Editing a nanobody against POP5

The target was POP5 from Tubulinosematidae, a protein subunit of ribonucleases P and MRP. The site was a mostly helical surface with adjoining loops and a short piece of strand, mixing hydrophobic and charged side chains.

Target sequence (possibly a single domain): MVRIKFRYIGIKYSFDTLTKYNINNKTFLDIITNHIKIEHGEIGVSKLTDFQITDNYPNNNIILFRVGRESKETILKILNQIKVLNGKKCDFSILGVSGAIRNVKNKILKHLKNN

Starting nanobody (VHH, 123 residues): QVQLQESGGGLVQPGGSLRLSCAASGDLSRVYSVGWYRQAPGHQRELVAVKRTYGGTEYTESVKGRFTISRDNARKMVYLQMNSLKPEDTAVYYCNAGAFRITGNTLRPVDYWGQGTQVTVSS

In silico complex, binder last:
Amino acid sequence: MVRIKFRYIGIKYSFDTLTKYNINNKTFLDIITNHIKIEHGEIGVSKLTDFQITDNYPNNNIILFRVGRESKETILKILNQIKVLNGKKCDFSILGVSGAIRNVKNKILKHLKNN
Amino acid sequence: QVQLQESGGGLVQPGGSLRLSCAASGDLSRVYSVGWYRQAPGHQRELVAVKRTYGGTEYTESVKGRFTISRDNARKMVYLQMNSLKPEDTAVYYCNAGAFRITGNTLRPVDYWGQGTQVTVSS
């Protein structure tokens, strides 16, 4: 029996518009699926395992999610490739990556205190 | 969920043609690929053709130039035109859709399969 190991990833997103735009869980999952549909030949859909949103902080533009360990590099590559959403320029930055969710939550709390 | 139903198989002589059809139903909004696979008795299921929603089309080498996959989104149909058929093409042919399934906060790639249709190429 293979034990699945996860990576928890905290991200912050921003848009280049003055209007605040929040990404809810459904929207984030749709963003990921749409990008993979466009790029799937090189990235490989089968490498996207155990993807789950664990926390969403919409007022701070922060999402915490997990993937299988083998999917970490793939999902980080996908996020780095997304530069436009709904006609608006956007950017995703990584607040933390860890096998333990507590470590990522601590990095998110630190970010919130400094900003 | 995606449901797939194949039709159009049958018995044909070498050099003949068949067109396989696959009717798709259910939620097709997250389908990223459609394709055809085949399985001869005692063998593993193998890729024949795949057509990506926003990407290219690929064929296994042994069918290039003879088989053509196509998709009719309005009718929710996937087709495989099979020309210059050879005895080696004898198999059960399965329609496939690769799709994303979202359940709550979870995203998974999944494959959906039809029941299969028999193609027999024999003198």

Numbering runs sequentially along each chain rather than following an antibody scheme. All structures and binding outcomes here are computational predictions, and none was measured. Each design was an edit of the best nanobody so far, called the parent, and was compared with it.

1. L107→A shortened a CDR3 leucine that lay against target I32, T33, L48 and F51, with a backbone hydrogen bond to F51. In the model, the edit appeared to leave the nanobody better at binding, and this became the parent. Alanine kept the hydrogen bond and touched target L29, while binder I102 gained contact with target D30. The smaller side chain may have let the loop settle more comfortably.

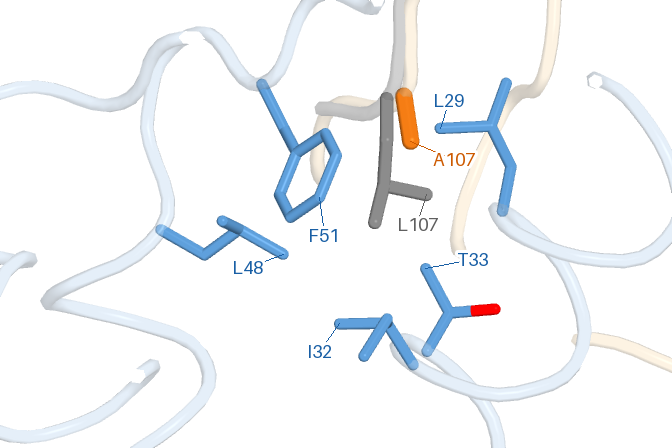
L107→A beside target L29, I32, T33, L48 and F51, with the old side chain gray, the new one orange and target residues blue. Only one of the repeated predictions is pictured each time, with dashes for its possible hydrogen bonds; the text goes by what most predictions agree on, which may be fewer bonds.

2. V31→G removed a CDR1 side chain that only grazed target K37. Predicted binding went sharply downward, and no reliable pose emerged. So slight a contact did not explain the loss, but glycine's flexibility may have loosened CDR1.

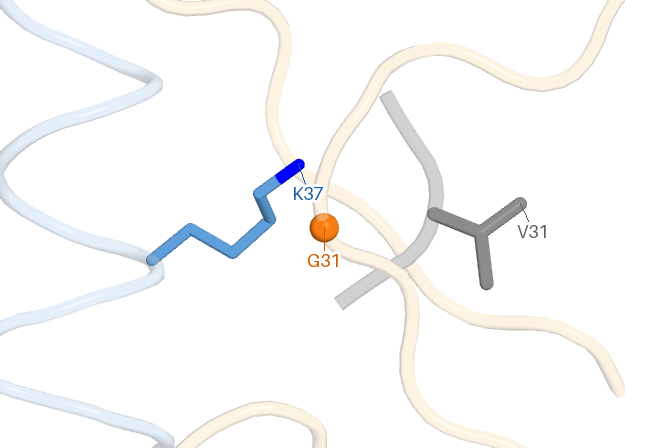
V31→G near target K37, with the variant laid onto the parent's pose.

3. N105→Y replaced a CDR3 asparagine that rested on target I53 and hydrogen-bonded to its backbone through both main chain and side chain. The variant's predicted affinity sank far below the parent's. The model could not place it with confidence. Tyrosine probably could not reproduce the short amide's bond to the strand.

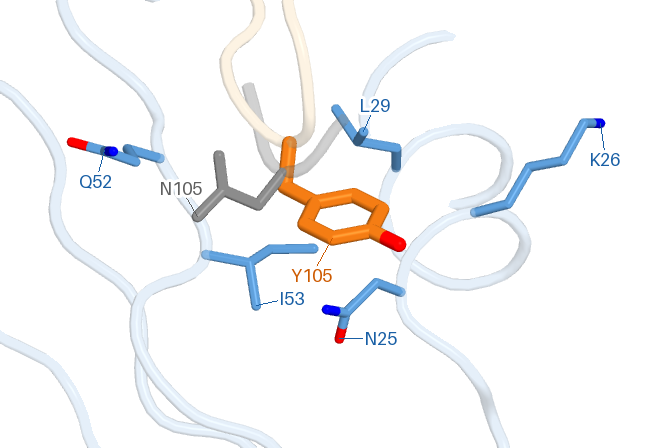
N105→Y among target N25, K26, L29, Q52 and I53.

4. A107→V enlarged the alanine that touched target L29 and shared a backbone hydrogen bond with target F51. The variant showed greatly reduced binding in the prediction, with no dependable pose. Size alone was a poor explanation, since the larger leucine had fitted. Valine branches right next to the backbone, which may have crowded that hydrogen bond.

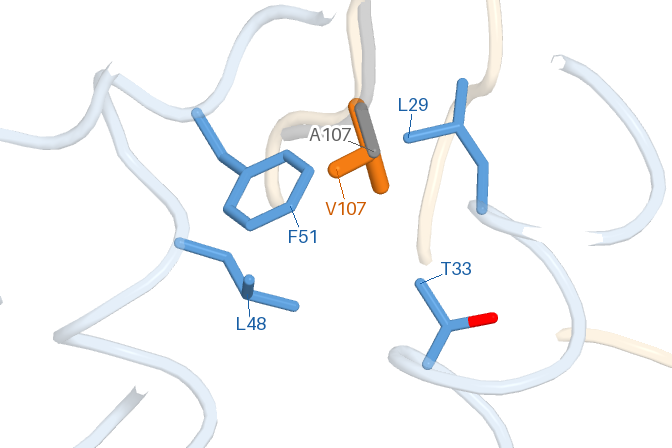
A107→V with target L29, T33, L48 and F51.

5. R52→W swapped out a CDR2 arginine that, in this parent, lay against target E42 and formed a salt bridge with it. The edit appeared to make the modelled nanobody a better binder, and it was carried forward. Tryptophan covered target G41, E42 and V45, and binder N105 picked up target Q52. A broad ring over the exposed backbone at glycine was probably worth more than a surface salt bridge competing with water.

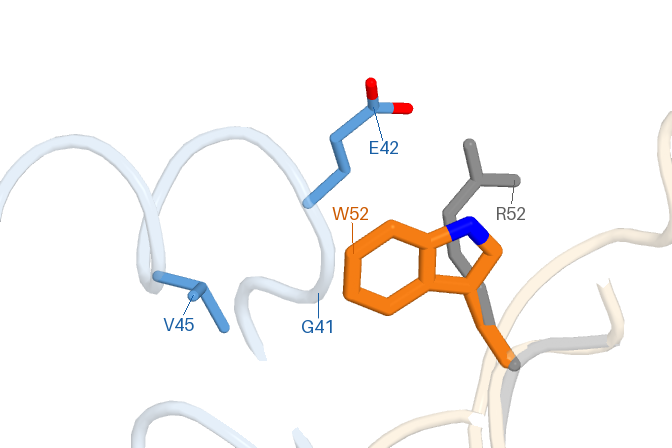
R52→W against target G41, E42 and V45.

6. A107→N put an amide in place of the methyl group touching target L29, beside the backbone bond to target F51. Computed binding headed steeply down, and the pose was uncertain. Among hydrophobic target residues, asparagine probably had to shed water without finding hydrogen-bond partners.

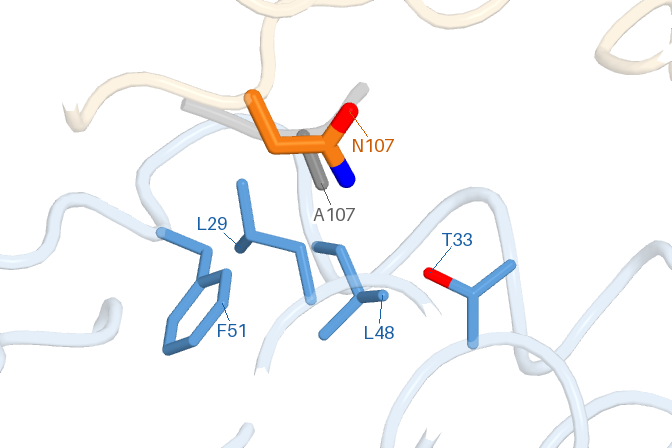
A107→N with target L29, T33, L48 and F51.

7. Y54→M exchanged a CDR2 tyrosine resting on target I38 for a flexible, nonpolar chain. Predicted affinity stayed about level with the parent's, so tyrosine remained. Methionine touched target I38 and E39, suggesting that the aromatic ring was dispensable here.

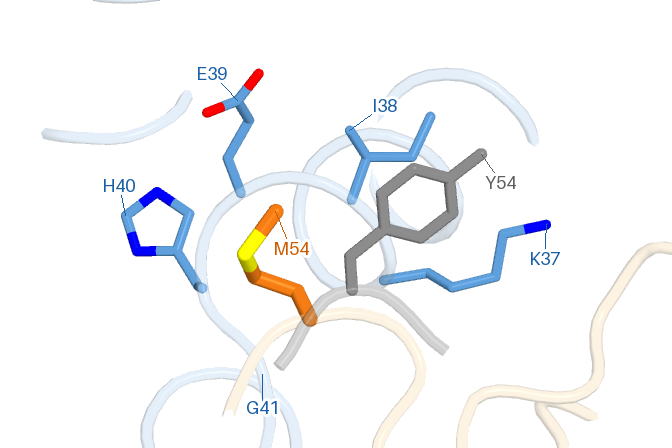
Y54→M beside target K37, I38, E39, H40 and G41.

8. Y32→W enlarged the CDR1 ring that sat against target K37 and V45. This variant showed much weaker predicted binding. Tryptophan reached the same residues, but binder P109 lost contact with target V45, and binder E58 was no longer near the like-charged target E42. The bigger ring may have nudged the nanobody out of position.

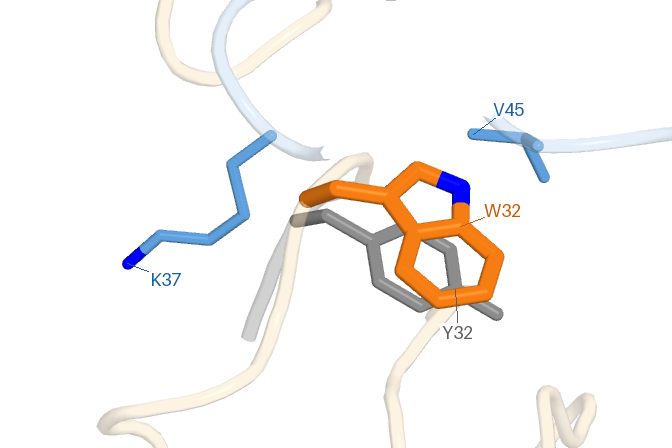
Y32→W against target K37 and V45.

9. F100→H changed a CDR3 phenylalanine nestled among target T33, I36, V45 and L48. In the model, this left the nanobody far worse at binding, without a trustworthy pose. Histidine is smaller and more polar, and its ring nitrogens were probably a poor match for this largely hydrophobic patch.

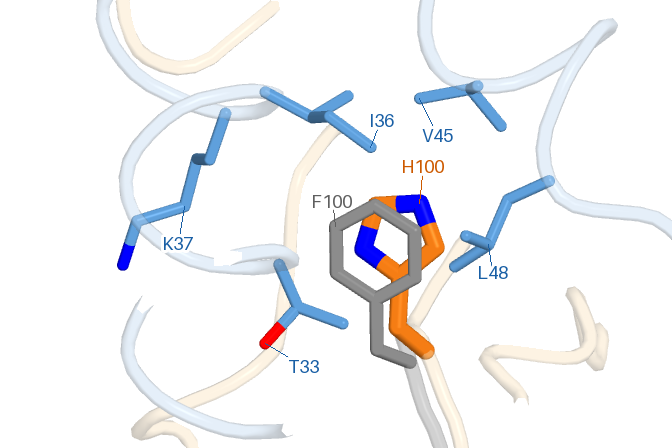
F100→H among target T33, I36, K37, V45 and L48, with the variant laid onto the parent's pose.

10. F100→L offered an aliphatic side chain to the same target residues, T33, I36, V45 and L48. The predicted effect on binding was strongly downward, and the placement was unreliable. Together with histidine, this suggested that neither a ring nor hydrophobicity was enough alone. The patch seemed to need phenylalanine's size and flat, nonpolar face.

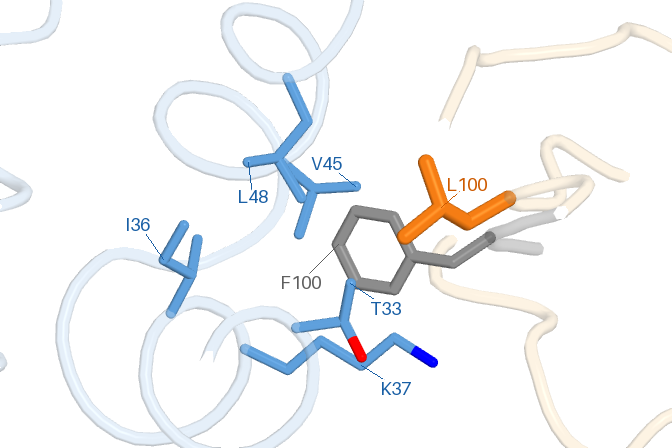
F100→L among target T33, I36, K37, V45 and L48.

11. Y54→D introduced a negative charge where tyrosine leaned on target I38. Computed affinity fell below the parent's. Aspartate hydrogen-bonded to the backbone of target G41 but gave up the I38 contact that tyrosine and methionine both made. That loss, perhaps with repulsion from nearby target glutamates, may have outweighed the new bond.

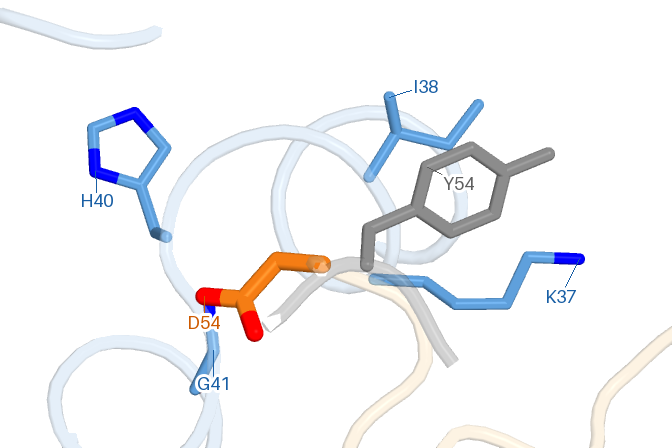
Y54→D beside target K37, I38, H40 and G41.

12. N105→Y was tried on the parent carrying W52, where the asparagine touched target Q52 and I53 and hydrogen-bonded to the I53 backbone. The variant showed a large drop in predicted binding and had no convincing pose. As in design 3, a bulky ring seemed unable to stand in for the amide along this strand.

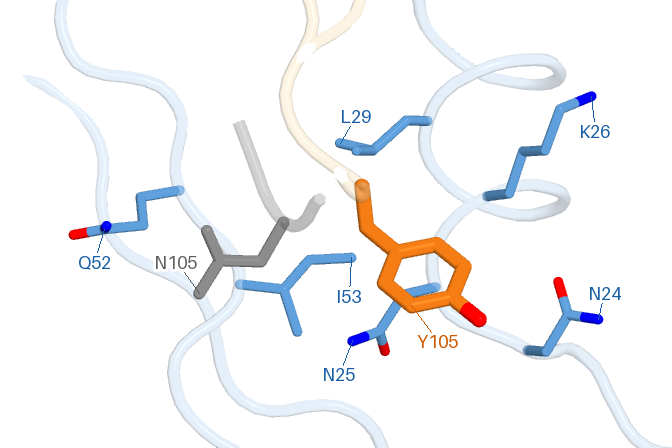
N105→Y among target N24, N25, K26, L29, Q52 and I53, with the variant laid onto the parent's pose.

13. R30→F replaced a CDR1 arginine that formed a salt bridge with target D30 while sitting close to the positive target K26. The modelled nanobody appeared much worse at binding and could not be placed reliably. Losing the salt bridge and setting a greasy ring among charges probably cost more than any relief from repulsion.

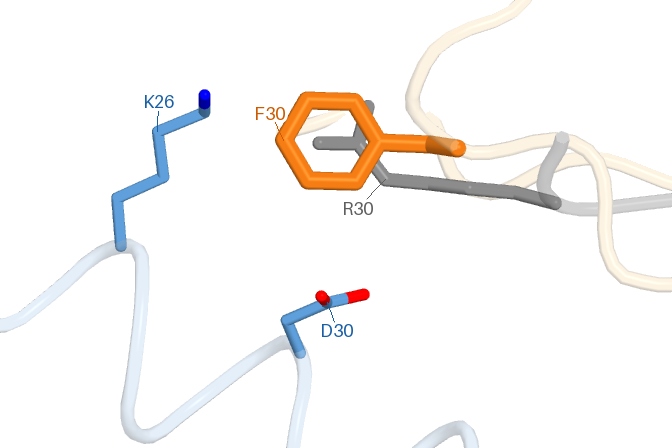
R30→F near target K26 and D30.

14. Y54→A cut the tyrosine on target I38 back to a methyl group. Predicted binding moved upward, and this became the parent. Alanine touched target I38 and E39 and formed a backbone hydrogen bond with target K37, which binder F100 now contacted too. A small, nonpolar residue probably let CDR2 draw closer than tyrosine or methionine had, without aspartate's charge.

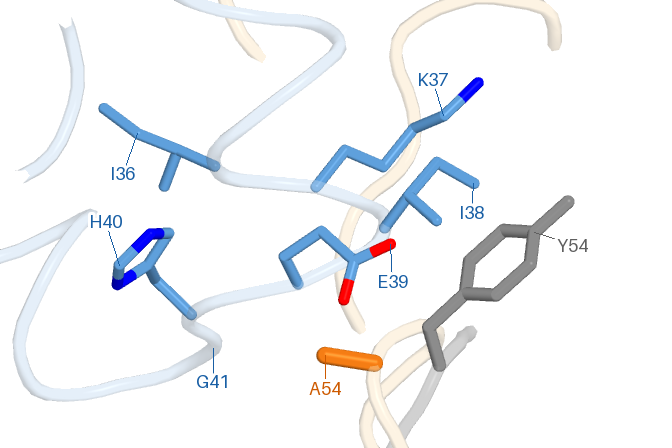
Y54→A beside target I36, K37, I38, E39, H40 and G41.

15. G104→D added a charged side chain to a CDR3 glycine that just brushed target N25 and L29. Expected affinity stayed roughly level, and glycine was retained. The new residue hydrogen-bonded to target N25 through its backbone. Its side chain probably faced solvent, where it would matter little.

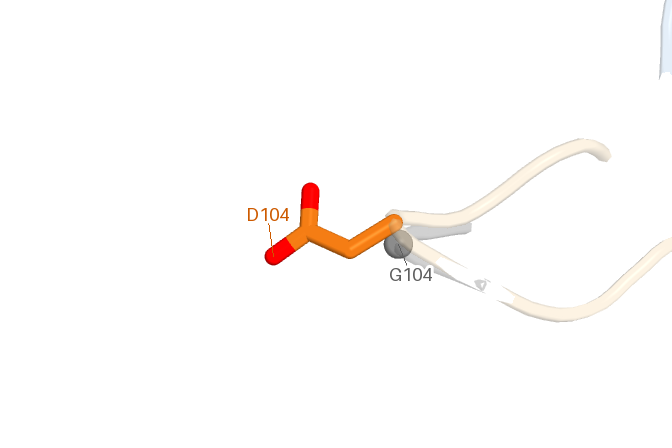
G104→D, with no target residue close enough to be drawn.

16. Y32→S put a small polar residue in place of the ring on target K37 and V45. The variant showed sharply reduced binding in the calculation, and its pose was in doubt. Serine offered a hydroxyl but was probably too short to cover the valine or the lysine's hydrocarbon stem.

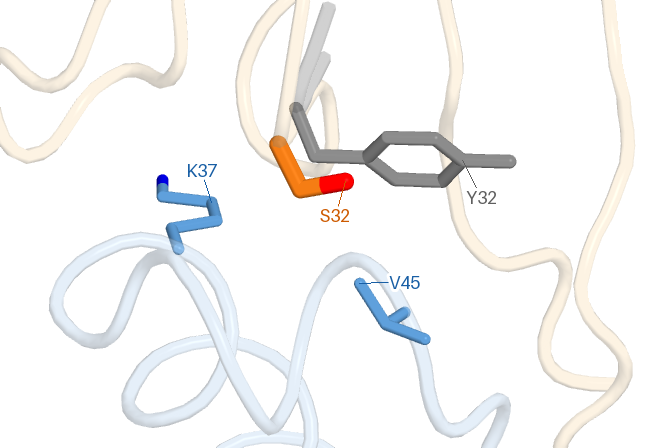
Y32→S near target K37 and V45.

17. W52→Y shrank the ring that, in this parent, covered target G41 and E42. In the model, the edit left the nanobody worse at binding. Tyrosine touched both residues and added a hydrogen bond to target E42. As with arginine, a polar link to that glutamate seemed less useful than tryptophan's wider surface.

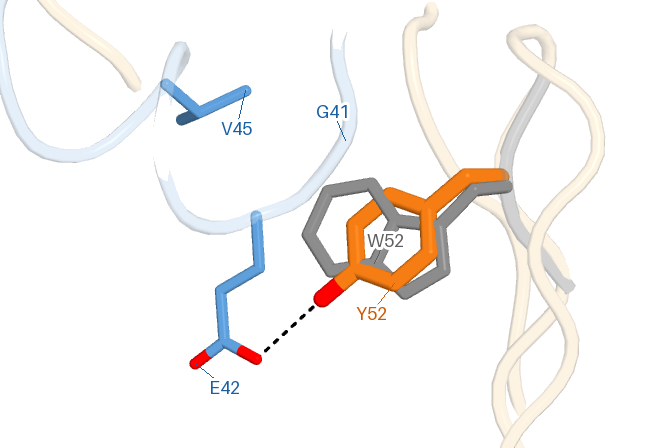
W52→Y against target G41, E42 and V45.

18. Y32→F removed only the hydroxyl from the ring lying on target K37 and V45. Predicted binding showed no real move in either direction, so the parent stood. Phenylalanine made the same contacts, implying that the ring did the work and the hydroxyl added little.

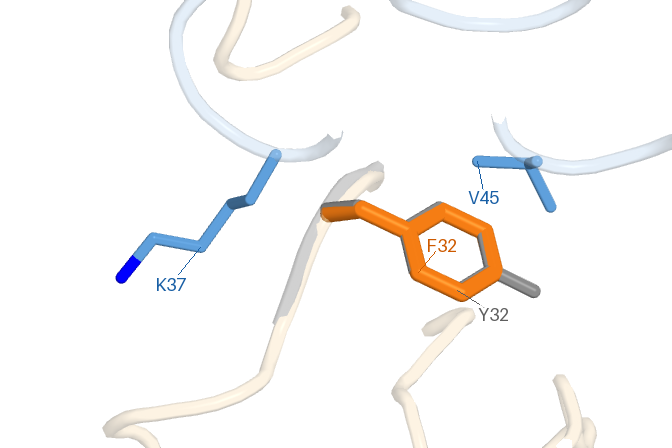
Y32→F against target K37 and V45.

19. Y32→D placed a carboxylate where the tyrosine met target K37 and V45. Computed affinity sank far below the parent's, with no credible pose. Any attraction to the lysine apparently failed to replace the ring. Across the variants here, a six-membered aromatic ring seemed to be the best fit.

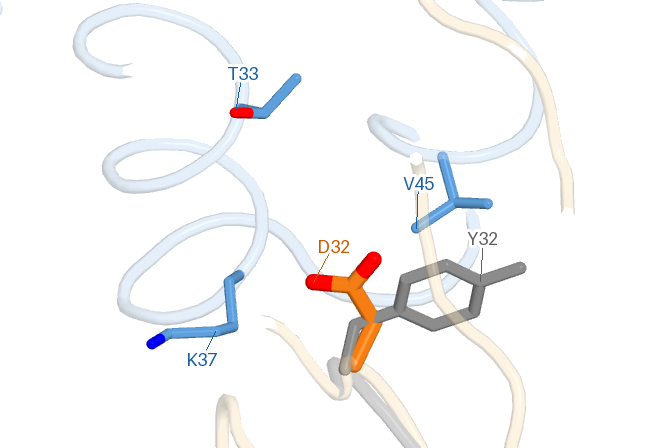
Y32→D near target T33, K37 and V45, with the variant laid onto the parent's pose.

The best nanobody overall was design 14, carrying R52→W + Y54→A + L107→A. It was predicted to bind far better than the starting nanobody, and its interface was modelled with confidence.

Final sequence: QVQLQESGGGLVQPGGSLRLSCAASGDLSRVYSVGWYRQAPGHQRELVAVKWTAGGTEYTESVKGRFTISRDNARKMVYLQMNSLKPEDTAVYYCNAGAFRITGNTARPVDYWGQGTQVTVSS

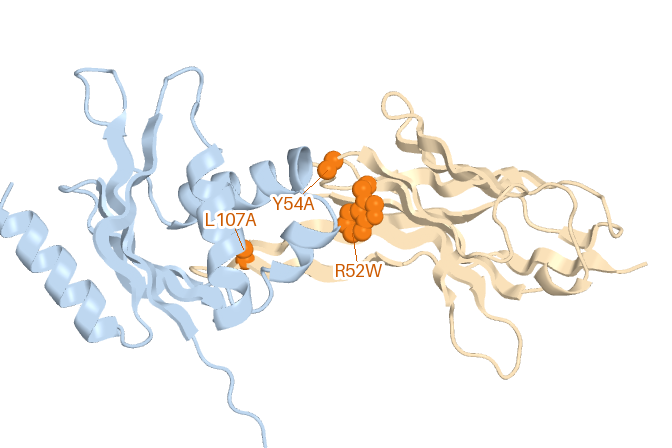
The final complex, with the target pale blue, the binder pale orange and side chains that differ from the start as orange spheres.

So what did this target want? The predictions favored an aromatic core on its helical surface: phenylalanine at binder position 100 against target T33, I36, K37, V45 and L48, and tyrosine or phenylalanine at 32 against target K37 and V45. At binder 52 they preferred tryptophan, spread over target G41 and E42, to arginine or tyrosine.

Around that core, they favored alanine at binder 54, near target K37 to E39, and at 107, beside target L29. They also favored keeping binder R30 for its salt bridge to target D30, N105 for its hydrogen bonds to the target I53 backbone, and V31, possibly for loop shape. Binder 104 accepted glycine or aspartate.

The predictions argued against histidine or leucine at binder 100, tryptophan or small polar residues at 32, valine or asparagine at 107, aspartate at 54, glycine at 31, and the aromatic replacements tried at 30 and 105. At 52 and 54, a new side-chain hydrogen bond was not enough to improve predicted binding, and a close nonpolar fit appeared to matter more.